# A helical minibinder for a Fusibacter STAS/SEC14 protein

The starting design is an 86-residue helical minibinder that rests mainly its first and third helices against the target, a STAS/SEC14 domain-containing protein from Fusibacter. None of these binders has been made or tested; structures and binding effects alike are predictions.

Target sequence: MERFKWDEINGNKVLYQDFSNLKKDEISDLLNQSHRVIEREGTKGIYVITNINAISFDRNTTKVFEEVSAQNKSYVKASALYGVGTWQKVAIETVGKLTGREFSVFKTEEEAKNWLRTINL

Starting binder: NDEKEMASQLLDAMTELQEFEESGASGGEDYLKLISKVESQASKYLKKLQNDGSDEKMIKLVKKFLDIVKEIKVKAEKSLYSKALL

Backbone model:
Amino acid sequence: MERFKWDEINGNKVLYQDFSNLKKDEISDLLNQSHRVIEREGTKGIYVITNINAISFDRNTTKVFEEVSAQNKSYVKASALYGVGTWQKVAIETVGKLTGREFSVFKTEEEAKNWLRTINL
Amino acid sequence: NDEKEMASQLLDAMTELQEFEESGASGGEDYLKLISKVESQASKYLKKLQNDGSDEKMIKLVKKFLDIVKEIKVKAEKSLYSKALL
Repeated sequence: MERFKWDEINGNKVLYQDFSNLKKDEISDLLNQSHRVIEREGTKGIYVITNINAISFDRNTTKVFEEVSAQNKSYVKASALYGVGTWQKVAIETVGKLTGREFSVFKTEEEAKNWLRTINL
Repeated sequence: NDEKEMASQLLDAMTELQEFEESGASGGEDYLKLISKVESQASKYLKKLQNDGSDEKMIKLVKKFLDIVKEIKVKAEKSLYSKALL
């Protein structure tokens, strides 16, 4: 299954990531794949849009998310997550507080894209 | 530090409830205990955020979340008592 795609928004390179429907034991591997995809591209100042619809998480997932977020920090200018309601948004924003990362979380893909378009201005 | 500890405890409570649901279980006394723990931890975290007076976005988010959790808890209580009577 193709879970990673490159595109552009306002001249900035954008990585689309599909993390939807991942079980807890699948998240760590996909996060590591994400890091390798970003490293292989090598471009700094990229945007990332991640579909997290129906994602499962636990403490181990949180720790891996924290570690990979730190590894990608030098490449990623802005990161948007989408596909969740209030429950998952609290979980993600809380992880952000614990890791020192800010995540912008949206209900839909279009909201995430629109946000990235506006921060480029 | 207390903010990070409260955030971590909220996340732990949410994770424990998610694990309960993923085991195929829902409702009952165990579910009510877990959702009540999420409510308690969310309330503590909200009070900490409000006292610190920072991160208005997170304050609004946790308030909205707490409303949802309270509604779920009320539904869980009604379901438990209805099953006990039947």

The binder covers a largely nonpolar helical stretch of the target that includes Trp87, Val90, Ala91 and Leu98. Its first helix also runs past the target's loop at Ser56, Phe57 and Asp58, and salt bridges dot the margins.

## The nonpolar face and its surroundings

The first candidate changes binder leucine 11, which lies against target Thr62, Ala91 and Val95, to phenylalanine. By prediction, this probably impairs binding. No reliable bound arrangement emerges, perhaps because the ring is too bulky for the site.

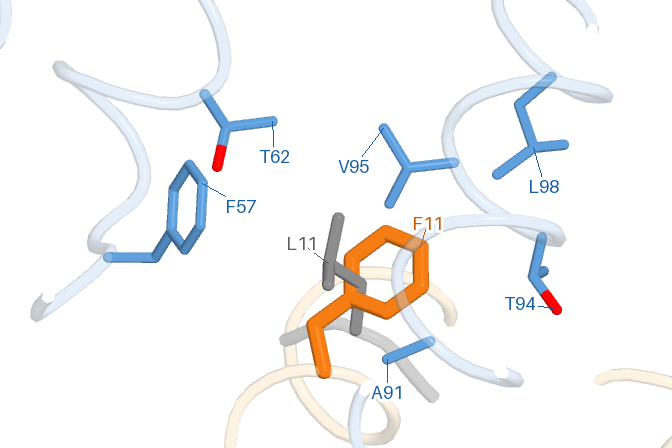
Leucine 11 (gray) to phenylalanine (orange), with target residues including Thr62, Ala91 and Val95 in blue. Each close-up shows one of several predicted models, with close polar atoms joined by dashes; the description keeps to bonds found in a majority of the models.

On the binder's third helix, leucine 61 touches target Lys89, Val90 and Glu93. Changing it to glutamine is expected to make binding weaker. The complex cannot be modelled with confidence; a polar amide is presumably a poor cover for Val90.

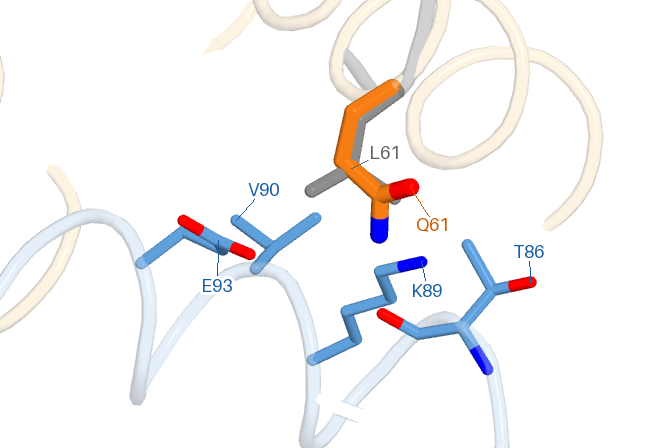
Leucine 61 to glutamine, overlaid on the earlier pose beside target Lys89, Val90 and Glu93.

Tyrosine 45 to glutamine alters a second-helix residue that only grazes target Lys97. This variant is predicted to bind about as well as the starting design. Gln45 finds no lasting partner, and contacts elsewhere are both gained and lost, suggesting a peripheral position. The substitution is not kept.

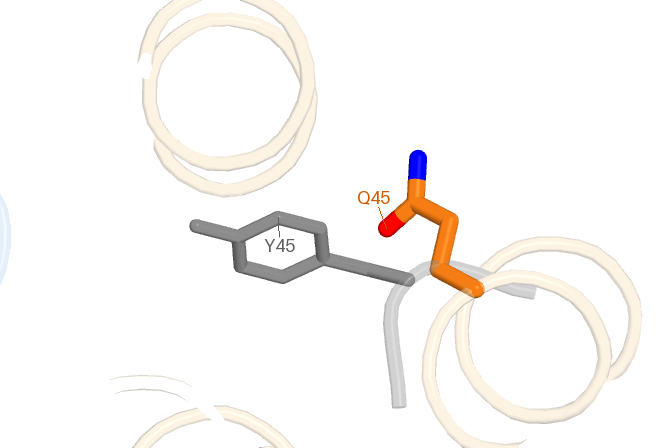
Tyrosine 45 to glutamine, with the earlier binder overlaid on the new pose and no target residue near enough to draw.

Leucine 11 to glutamine returns to the binder position facing target Thr62, Ala91 and Val95. In the model, it probably impairs binding severely, and the binder's placement becomes uncertain. Taken with the phenylalanine result, this suggests that the site needs both nonpolar character and moderate size.

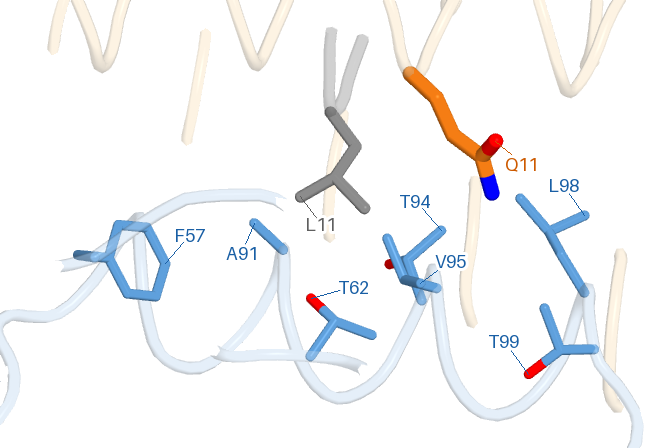
Leucine 11 to glutamine, among target Thr62, Ala91, Val95 and Leu98.

Valine 38, on the binder's second helix, just brushes target Trp87. Changing it to methionine is expected to make binding much weaker. There is no dependable pose to explain why, though the longer side chain may disturb packing between the binder's own helices.

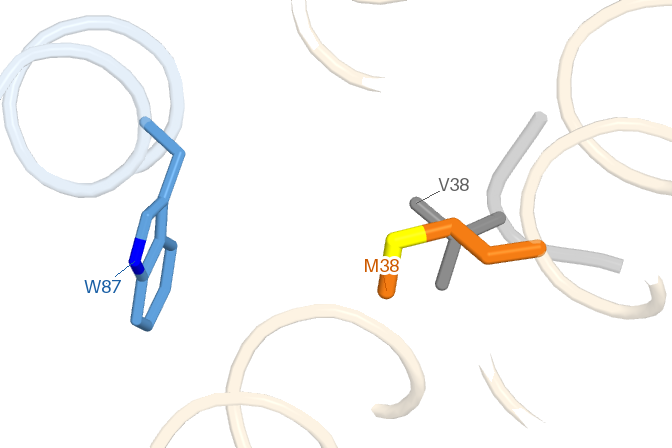
Valine 38 to methionine, near target Trp87.

## Around the target's loop and Trp87

Glutamate 19 to lysine reverses a negative binder charge that sits near the similarly charged target Asp58. The variant's predicted binding is about the same. Lys19 makes only glancing contact with target Lys24, while binder Ser8 gains a hydrogen bond to target Arg59. Relieving the repulsion apparently brings no net benefit, and glutamate stays.

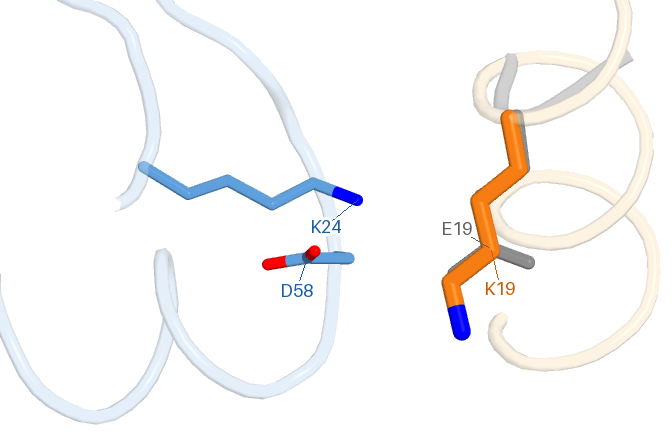
Glutamate 19 to lysine, with target Lys24 and Asp58.

Valine 69 to isoleucine enlarges a third-helix residue that scarcely reaches target Trp87. It probably makes no difference to modelled binding. Ile69 does settle against the tryptophan, but the added contact seems to count for little, and the starting design remains the best so far.

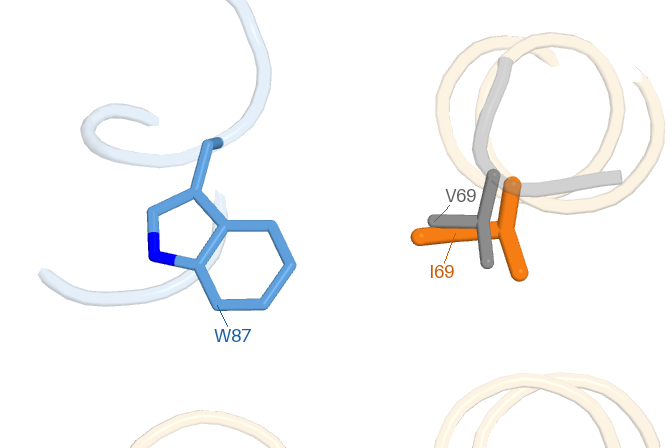
Valine 69 to isoleucine, beside target Trp87.

Glutamine 18, on the binder's first helix, rests on target Phe57. Changing it to tyrosine should, by prediction, make binding tighter. Tyr18 lies against target Ser56 and Phe57 and hydrogen-bonds to the backbone of Ile55. Nearby, binder Thr15 reaches target Thr62, and binder Glu19 hydrogen-bonds to the backbone of target Arg59. The broad ring plausibly seats the helix better along the loop, and it is carried forward.

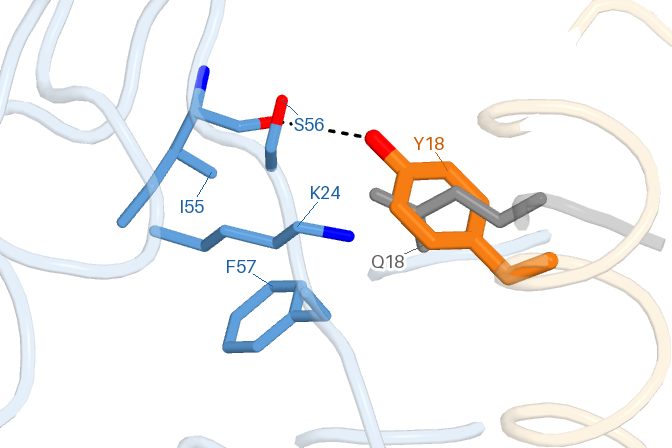
Glutamine 18 to tyrosine, with target Ile55, Ser56 and Phe57.

With Tyr18 in place, another candidate repeats leucine 11 to phenylalanine, opposite target Thr62, Ala91 and Val95. This variant is predicted to bind far worse than the best design so far. Again no trustworthy pose results, consistent with a site too small for the ring.

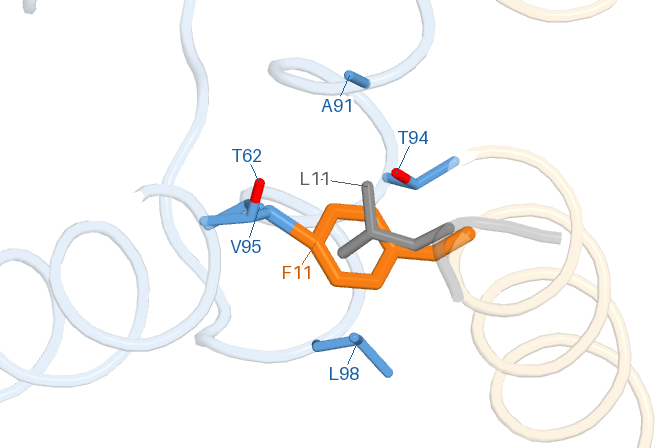
Leucine 11 to phenylalanine, with target Thr62, Ala91, Thr94 and Val95.

Glutamate 19 to tyrosine replaces a binder residue that now touches target Asp58 and holds Arg59 through a salt bridge and a backbone hydrogen bond. The substitution probably impairs computed binding. Tyr19 merely skims target Lys24 and Asp58. Losing Arg59 is the likely cost; lysine may have been tolerated because the earlier design lacked this attachment.

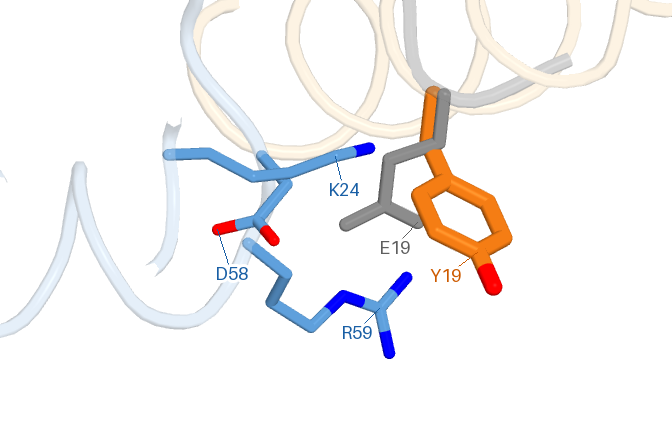
Glutamate 19 to tyrosine, near target Lys24, Asp58 and Arg59.

Tyrosine 18 to histidine changes the binder ring lying along target Ile55, Ser56 and Phe57. Binding is expected to be essentially no different. His18 hydrogen-bonds to Ser56, suggesting that either polar aromatic ring can serve this loop. Tyrosine is retained.

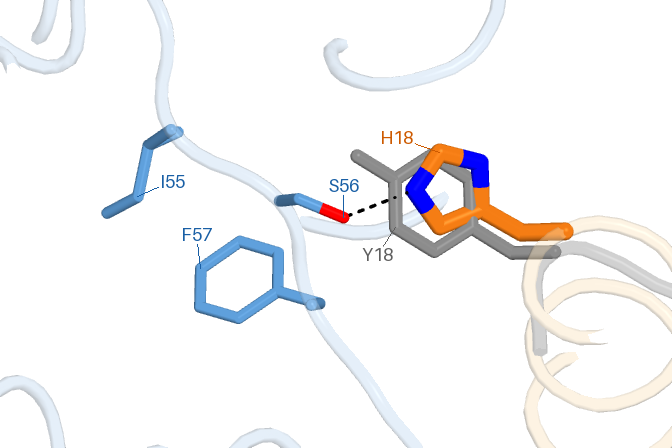
Tyrosine 18 to histidine, beside target Ile55, Ser56 and Phe57.

## The charged margins

Aspartate 55 to glutamine neutralizes a binder loop residue that forms a salt bridge with target Lys97. The prediction for this variant is weaker binding. Gln55 has no stable partner on the target, and binder Ser8 and Thr15 lose touch with target Leu98 and Thr62, respectively. The charge pair may help hold the whole binder in position.

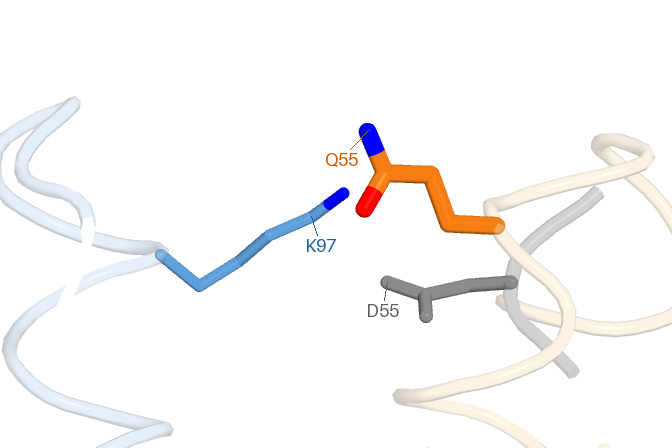
Aspartate 55 to glutamine, with target Lys97.

Serine 8 to arginine lengthens a first-helix residue that touches target Leu98. According to the model, it probably improves binding. Arg8 keeps that contact and adds a salt bridge to target Glu66, the likely source of the gain. This candidate becomes the best design so far.

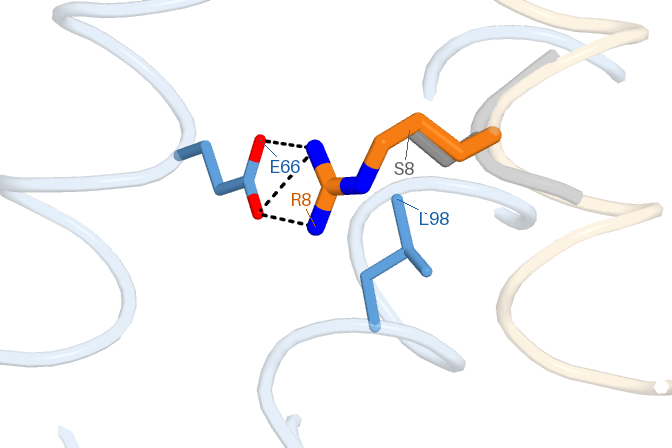
Serine 8 to arginine, with target Glu66 and Leu98.

Glutamate 19 to aspartate shortens the binder acid that lies against target Asp58 and pairs with Arg59. Adding this substitution is expected to make binding tighter. Asp19 preserves the salt bridge and backbone hydrogen bond to Arg59 and no longer presses on Asp58, although their charges remain close. Binder Tyr18 and Ile72 also gain contact with target Trp87, so the shorter acid may allow a snugger fit. It too is carried forward.

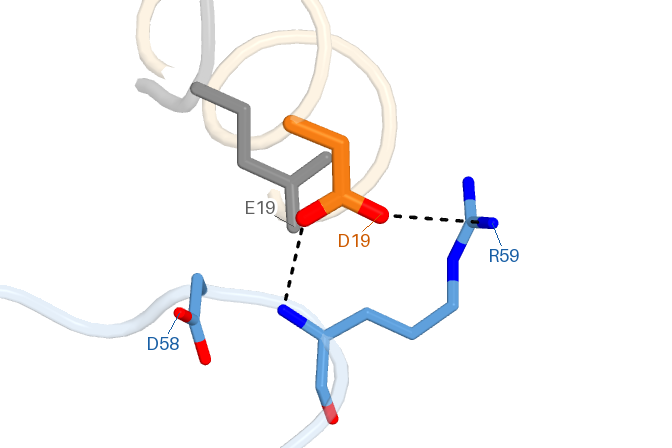
Glutamate 19 to aspartate, beside target Asp58 and Arg59.

Arginine 8 to glutamate reverses the charge of the binder residue touching target Glu66 and Leu98. This variant is predicted to bind far worse. Glu8 still meets Leu98, but the salt bridge disappears, and binder Leu11 and Thr15 both lose target Thr62. Repulsion from Glu66 may shift the helix, outweighing a salt bridge gained between binder Asp12 and target Arg59.

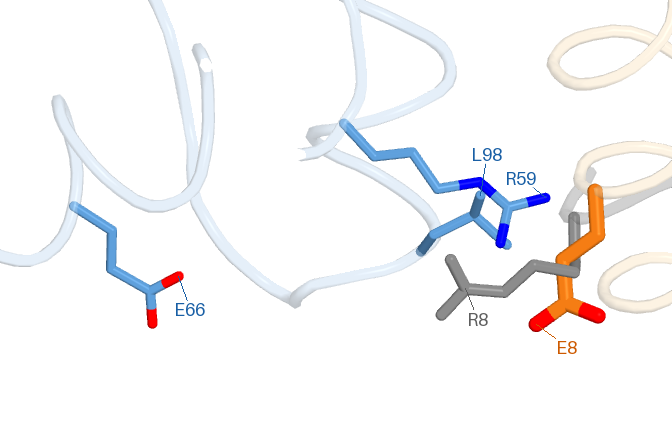
Arginine 8 to glutamate, with target Arg59, Glu66 and Leu98.

## The third helix against Trp87

Phenylalanine 65 to isoleucine removes a binder ring that rests on target Trp87 and Val90. It probably impairs predicted binding. Ile65 touches the same residues, and binder Ile68 gains contact with Trp87, but binder Tyr18 and Ile35 lose theirs. The larger, flat side chain may help organize the packing around the tryptophan.

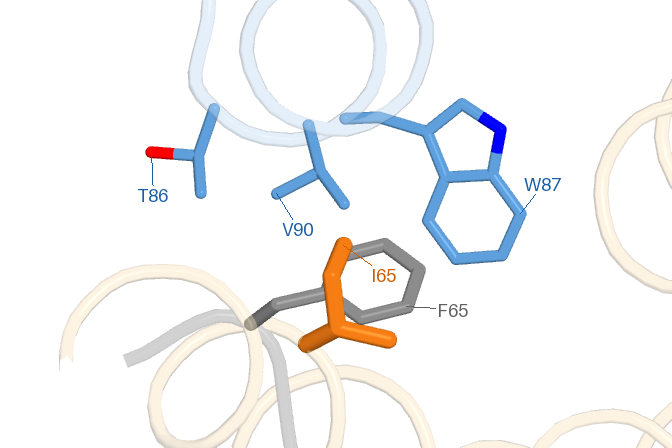
Phenylalanine 65 to isoleucine, with target Thr86, Trp87 and Val90.

## The interface as a whole

The best design overall combines glutamine 18 to tyrosine, serine 8 to arginine and glutamate 19 to aspartate. It is predicted to bind far better than the starting design, with a confidently modelled interface.

Final binder: NDEKEMARQLLDAMTELYDFEESGASGGEDYLKLISKVESQASKYLKKLQNDGSDEKMIKLVKKFLDIVKEIKVKAEKSLYSKALL

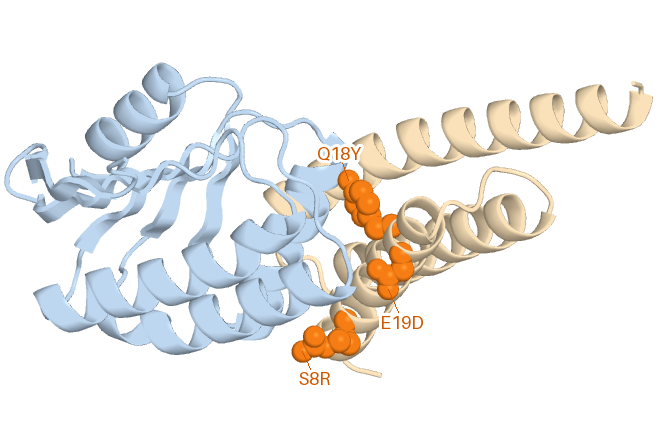
The final complex, with the target pale blue, the binder pale orange and the substituted side chains as orange spheres.

The predictions favor a closely fitted nonpolar center, with binder Leu11, Leu61 and Phe65 covering the target helix that bears Trp87, Val90 and Ala91. Along the target's loop, they favor a polar aromatic ring, tyrosine or histidine, at binder position 18. At the margins they favor complementary charges: binder Arg8 for target Glu66, the short acid Asp19 for target Arg59, and Asp55 for target Lys97.

The binder changes to avoid, by the same predictions, are glutamine at 11 or 61, phenylalanine at 11, methionine at 38, isoleucine at 65, an acid at 8, and loss of the established salt bridges at 19 or 55.